The binder covers a patch of its target where a short helix displays tryptophan and leucine side chains among several arginines, with neighboring loops adding more leucine and a proline. The target is a polyketide cyclase/dehydrase/lipid transport protein from Actinomycetospora, and the binder is a three-helix miniprotein of 65 residues.

Target sequence: MRCEIAVDVDAVPEHVWAVLTDVIRWPAWTSVVREATLVGGGALALHGVVRLHLPRLPERTWRVGEFQTRRRRFTLHGEGLGGGASVRFALSTPEGGGGRTRVVITHERANRWRSALTRLTGRTVDGHLQTLAGDLKEHCETRRRAGIATAVPGASTAS

Starting binder: PGPLEMLQIVLDYYYNEKYEEMSEENRKALRDGMEELKEYMRKGVVLPKDDAAFVREVYEEVRNQ

Folding the sequences together gives this model.
Amino acid sequence: MRCEIAVDVDAVPEHVWAVLTDVIRWPAWTSVVREATLVGGGALALHGVVRLHLPRLPERTWRVGEFQTRRRRFTLHGEGLGGGASVRFALSTPEGGGGRTRVVITHERANRWRSALTRLTGRTVDGHLQTLAGDLKEHCETRRRAGIATAVPGASTAS
Amino acid sequence: PGPLEMLQIVLDYYYNEKYEEMSEENRKALRDGMEELKEYMRKGVVLPKDDAAFVREVYEEVRNQ
């Protein structure tokens, strides 16, 4: 089973990449990650191990199987029988794009039984990923808007 | 019951009690999961710890319906 989610973010790829790869900060800007820890500490890198706790789902271990700073993509592999699951994050420049980032999140699952349980119980990772993508967009764009707001004193009284 | 038996009980519950009211997309997911489980049981597969914990959690929810 494969799911793909795409959002366009009004921020430069370097900024979006920095936010995305700082996985221990994910709980600070998205409600769909309750806790995130990087085993052994340090920065996210190839072969790194991340534990993620999502609402209504048990905590799960993810291994970094692809990490390409120049191509701005990385893949998390969840362990499990029959190949488990993967979530890939890929950044690119959208059409007409200067100063914007297209984020594509691809979720693949080899375990048919897990797919059945998550769908039937309403515990889908796909819904969480859609929310994460929207929260990422808001977080990156809110920092840009906050800079504008602080530069215009009294703007709230003008409206 | 063990993790595979718990998974079987859960999938059988949905198949016997909820199947006719499911979307076709969810019916297919259930059928595919049940087929995969039959293979696991024939081969004597042991579920990894995280998978077994997830199955147990769902099993307890279904059992307490």

Every structure and outcome here comes from computation, and none from measurement. Each round is compared with the baseline, the best design so far, and all swaps are in the binder.

Round 1: what does p.Leu7Tyr do in helix 1?

Result: The calculation disfavors it. Leu7 rests against the target's Trp113 and Leu117, whereas the tyrosine variant cannot be placed reliably. The larger, more polar ring may fit poorly there, and leucine stays.

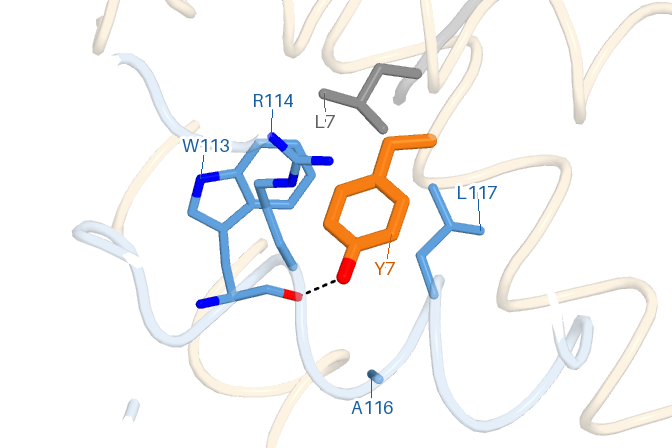
The p.Leu7Tyr swap, with the old side chain gray, the new one orange, and target Trp113, Arg114, Ala116 and Leu117 blue. These views use one predicted model apiece and draw its polar contacts as dashes; the discussion ignores those that don't recur across predictions.

Round 2: how does p.Arg42Lys fare in helix 2?

Result: The calculation is about indifferent. Both side chains are positive and neither keeps a contact with the target, so the baseline stands.

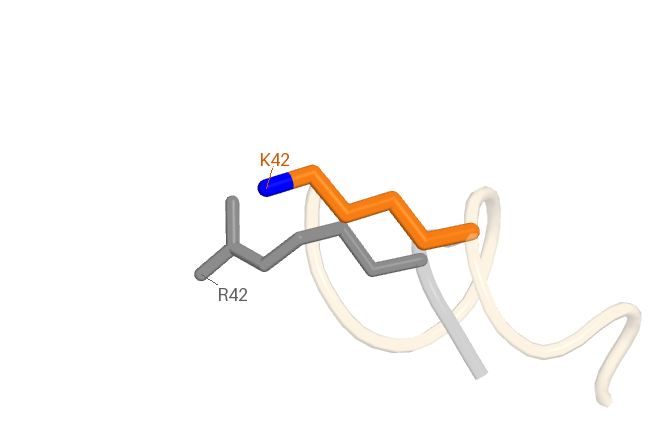
The p.Arg42Lys swap, with no target residue close enough to draw.

Round 3: what follows from p.Tyr40Ile, also in helix 2?

Result: It is roughly a tie, and Tyr40 stays. Tyrosine touches target Leu81 and Trp113, while isoleucine keeps only Leu81. New contacts elsewhere may compensate: binder Asp50 meets target Arg60, and binder Asp51 hydrogen-bonds to the Leu81 backbone.

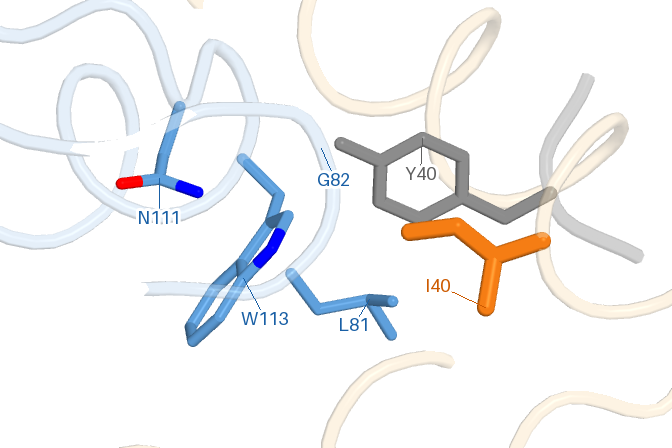
The p.Tyr40Ile swap beside target Leu81, Gly82, Asn111 and Trp113.

Round 4: what about p.Ala29Leu in helix 2?

Result: It is favored by the calculation and joins the baseline. Alanine only grazes target Arg112, Ala116 and Arg119, whereas leucine settles against Ser115, Ala116 and Arg119. The longer nonpolar side chain probably fills space between the helices. Binder Asn26, Leu47 and Asp50 also gain packing.

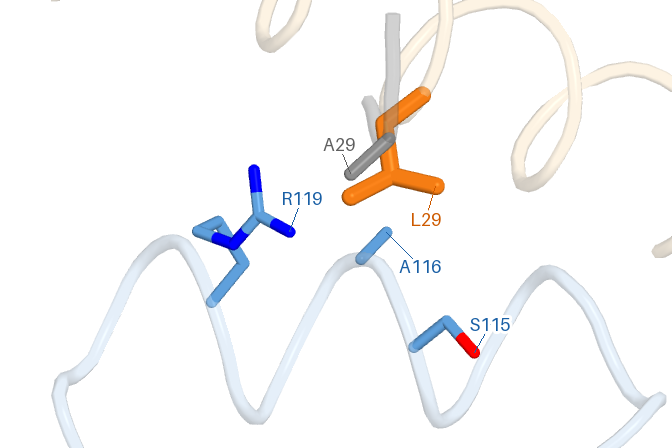
The p.Ala29Leu swap beside target Ser115, Ala116 and Arg119.

Round 5: how does p.Lys38Glu, a charge reversal in helix 2, turn out?

Result: The calculation strongly disfavors it, so Lys38 stays. The lysine has no lasting contact with the target, yet the glutamate variant has no dependable docking position. Direct contacts do not explain this.

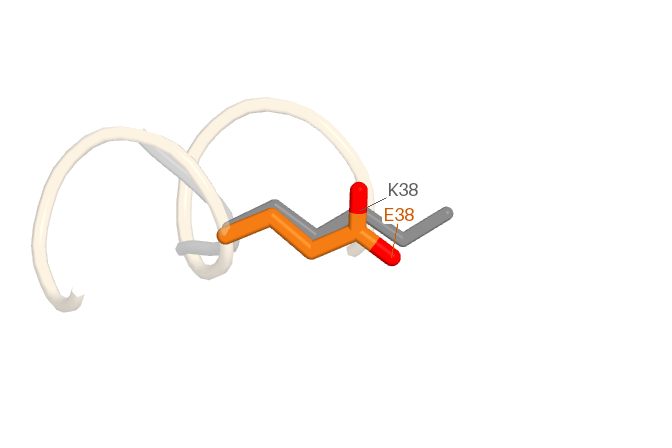
The p.Lys38Glu variant laid onto the baseline pose, with no target residue near enough to draw.

Round 6: what happens with p.Pro3Asp, early in helix 1?

Result: The swap is favored, and Asp3 is carried forward. Neither residue holds on to the target, and binder Leu7 even loses its contact with target Leu117. The benefit may lie within the binder, since aspartate often stabilizes the start of a helix.

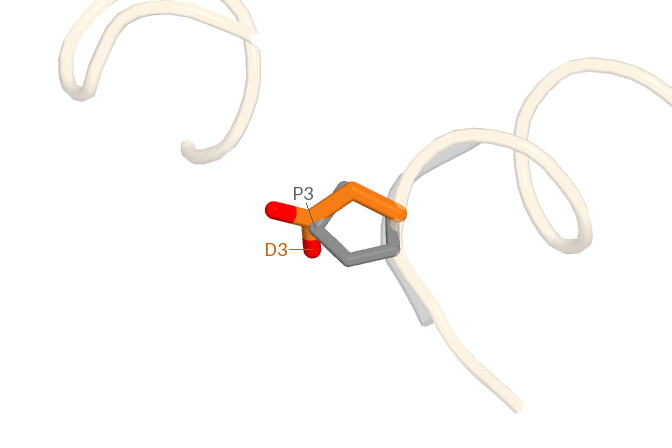
The p.Pro3Asp swap, with no target residue within drawing range.

Round 7: how does p.Tyr40His compare in helix 2?

Result: It is heavily disfavored, and tyrosine remains. Histidine still touches target Leu81 but replaces packing against Trp113 with a hydrogen bond. Other contacts shift, with binder Asp50 gaining a salt bridge to target Arg60 and losing its bond to the Thr61 backbone. Since isoleucine is tolerated, this position seems to need hydrophobic character more than a ring.

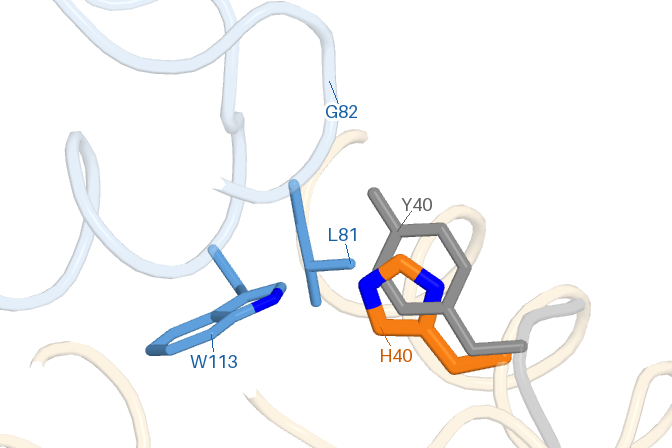
The p.Tyr40His swap beside target Leu81, Gly82 and Trp113.

Round 8: what does p.Leu29Ala do to helix 2 now?

Result: The calculation disfavors the reversal. Leucine's packing against target Arg112, Ser115, Ala116 and Arg119 dwindles to glancing contact. That supports the space-filling reading of round 4, and Leu29 stays.

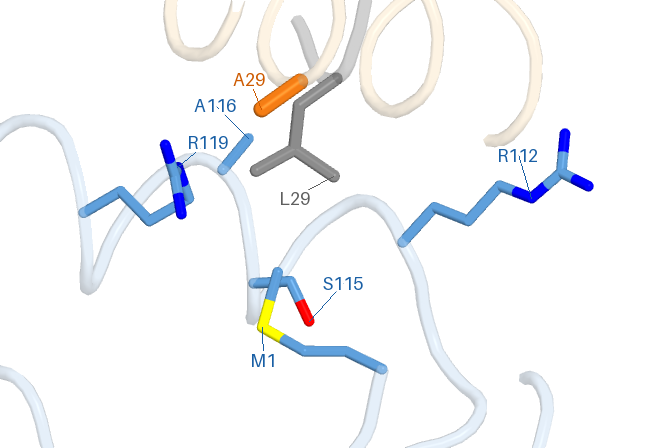
The p.Leu29Ala swap beside target Arg112, Ser115, Ala116 and Arg119.

Round 9: what about p.Gly33Asn, a turn further along?

Result: It is strongly disfavored and is dropped. Gly33 just brushes target Arg112 and Trp113, and with asparagine the prediction finds no convincing arrangement. The helices may pass too closely here to admit that side chain.

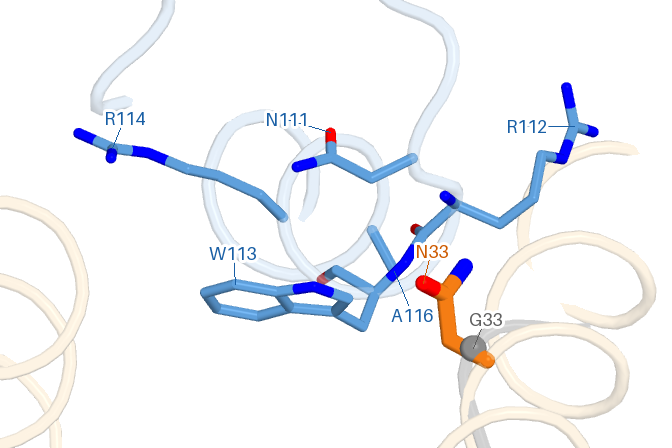
The p.Gly33Asn variant laid onto the baseline pose, near target Asn111, Arg112 and Trp113.

Round 10: how does p.Phe54Val fare in helix 3?

Result: The calculation disfavors it by a wide margin. Phe54 nestles among target Leu57, Pro58, Trp113, Arg114, Leu117 and Thr118, while valine reaches only Pro58 and Arg114. The short side chain probably leaves this hollow underfilled, so phenylalanine is kept.

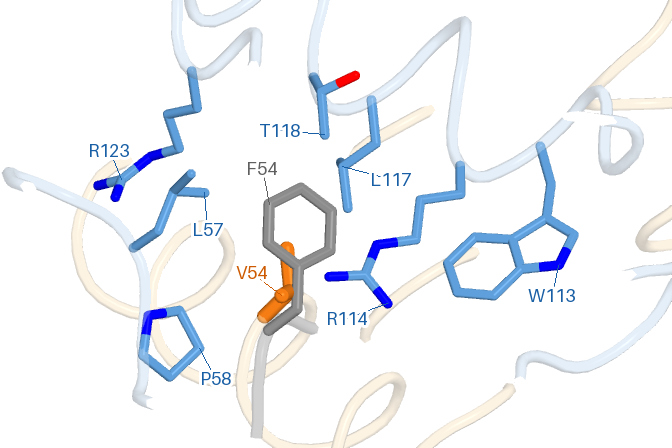
The p.Phe54Val swap among target Leu57, Pro58, Trp113, Arg114, Leu117 and Thr118.

Round 11: what comes of p.Tyr15Phe in helix 1?

Result: The calculation has no real preference, and Tyr15 stays. Neither ring engages the target steadily, so the hydroxyl appears to matter little.

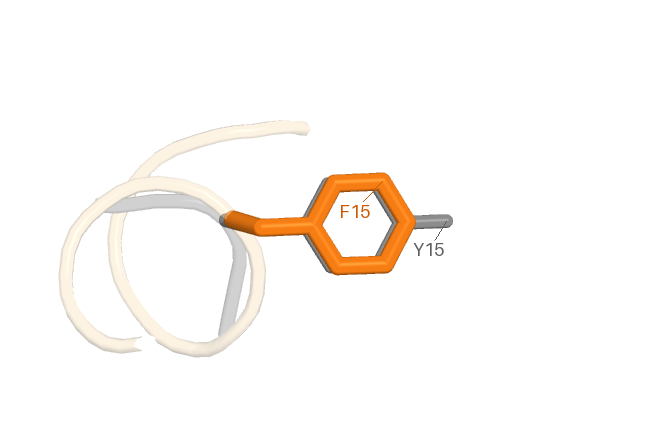
The p.Tyr15Phe swap, with no target residue close enough to show.

Round 12: what is the effect of p.Glu36Phe in helix 2?

Result: It is sharply disfavored, leaving Glu36 in place. Glutamate hydrogen-bonds to the backbone of target Arg112 and Trp113, at the start of their helix. Phenylalanine's side chain cannot make those bonds, which may be why the variant's placement becomes uncertain.

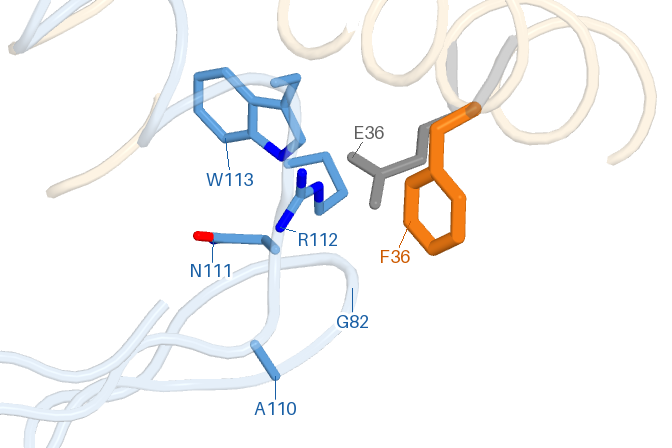
The p.Glu36Phe variant laid onto the baseline pose, near target Asn111, Arg112 and Trp113.

Round 13: how does p.Ala53Lys play out in helix 3?

Result: It is disfavored by the calculation, and alanine stays. Both residues touch target Pro58, so the contacts offer no clear cause. An added positive charge may be unwelcome on this arginine-rich surface.

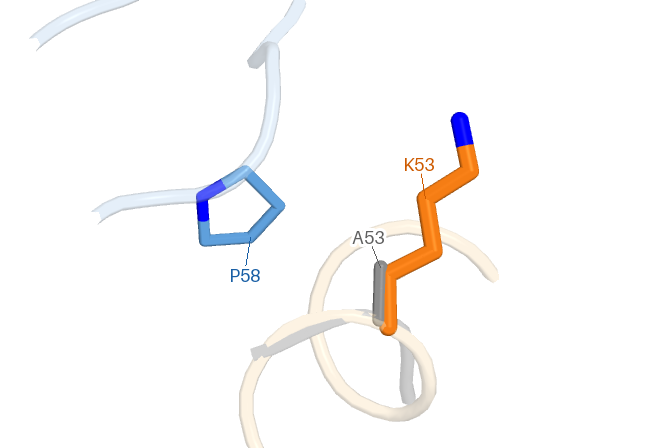
The p.Ala53Lys swap beside target Pro58.

Round 14: what does p.Glu57Leu do in helix 3?

Result: The calculation favors it, making this the new baseline. Glutamate touches target Pro58 and forms a salt bridge with Arg123, while leucine packs against both. Arginine has a hydrocarbon stem as well as a charged tip, and covering it may be worth more than an exposed ion pair. The gain comes although binder Phe54 loses target Pro58 and binder Glu61 loses its bridge to target Arg56.

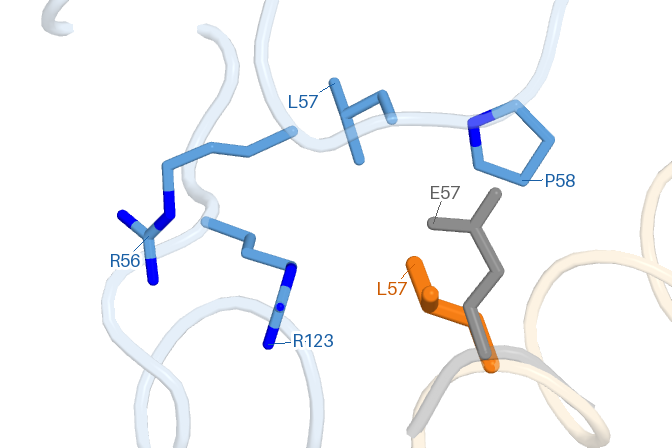
The p.Glu57Leu swap beside target Arg56, Leu57, Pro58 and Arg123.

Round 15: what about p.Phe54Glu in the same helix?

Result: It is disfavored, and Phe54 remains. Glutamate touches target Leu57 and Pro58 and forms salt bridges with Arg60 and Arg114, but gives up the ring's contacts with Leu117 and Thr118. Valine loses those too, suggesting that reaching them matters and that new ion pairs do not fully compensate.

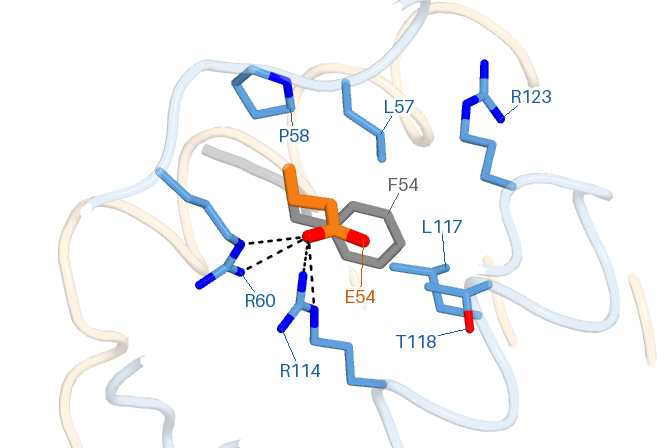
The p.Phe54Glu swap among target Leu57, Pro58, Arg60, Arg114, Leu117 and Thr118.

Round 16: how do p.Pro48Ser in a loop and p.Ala52Val and p.Leu57Glu in helix 3 fare together?

Result: The calculation strongly disfavors the set, and none is kept. Pro48 lies against target Glu79 and Leu81, whereas serine only skims Glu79 and Gly80. Binder position 57 goes from packing against target Pro58 and Arg123 to scarcely reaching them, and position 52 has no steady contact either way. Round 14 suggests that losing leucine contributes, but the shares cannot be separated.

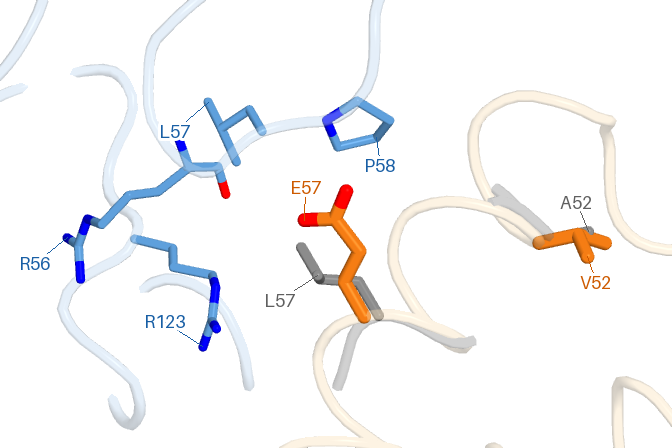
The p.Leu57Glu and p.Ala52Val swaps, with target Arg56, Leu57, Pro58 and Arg123.

Round 17: what happens with p.Val45Ile in the loop before helix 3?

Result: The swap is disfavored, so valine stays. Both side chains lean on target Leu81, and the contacts do not reveal why the extra carbon is costly.

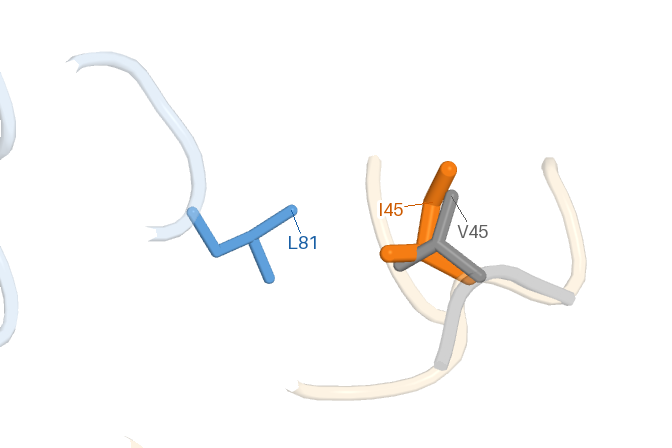
The p.Val45Ile swap beside target Leu81.

Round 18: what comes of combining p.Val10Ala in helix 1 with the loop swaps p.Val46Glu and p.Pro48Ser?

Result: The combination is favored by the calculation and enters the baseline. Ala10 keeps valine's contact with target Leu117, position 46 stays out of the interface, and Ser48 gives up proline's contacts with target Glu79 and Leu81. Binder Val58 gains packing against Leu117. No single swap can take the credit, though Ser48 is evidently tolerable in this company.

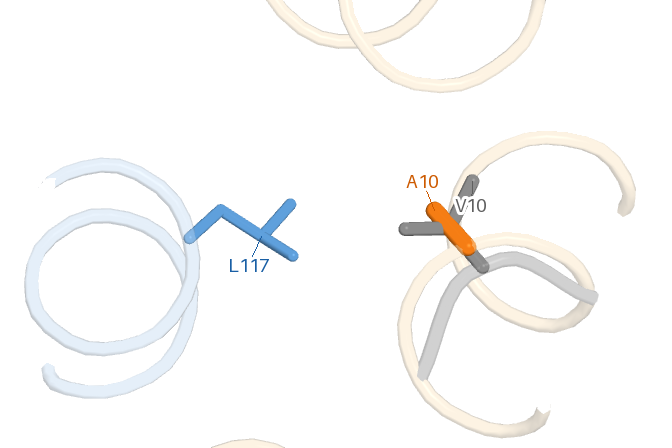
The p.Val10Ala swap beside target Leu117.

The best design overall carries p.Pro3Asp, p.Val10Ala, p.Ala29Leu, p.Val46Glu, p.Pro48Ser and p.Glu57Leu. The calculation strongly favors it over the start and predicts its interface with confidence.

Final binder: PGDLEMLQIALDYYYNEKYEEMSEENRKLLRDGMEELKEYMRKGVELSKDDAAFVRLVYEEVRNQ

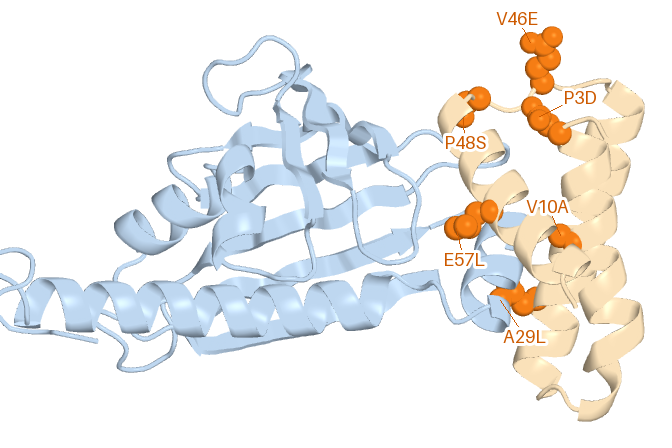
The whole final complex, with the target pale blue, the binder pale orange, and side chains that differ from the start as orange spheres.

For this target, the predictions favor a broad hydrophobic face along the exposed helix. Binder Leu7, Tyr40 and Val55 cover target Trp113, while binder Ala10, Leu11, Tyr14 and Val58 meet target Leu117, and binder Met22 and Leu30 help cover target Leu120. On the binder, the preferred choices are phenylalanine at 54, leucine at 29 and 57, and tyrosine or isoleucine at 40.

The favored design also places acidic side chains beside specific partners. Binder Glu36 bonds to the backbone of target Arg112 and Trp113, and binder Asp32, Asp50, Asp51 and Glu61 pair with target Arg112, Arg51, Arg114 and Arg123, respectively. Of these acids, only Glu36 is tested by a swap.

The predictions argue against extra bulk at binder positions 7, 33 and 45, histidine at 40, lysine at 53 and glutamate at 38. They also discourage trading hydrophobic packing for salt bridges at binder positions 54 and 57, however inviting the target's arginines look.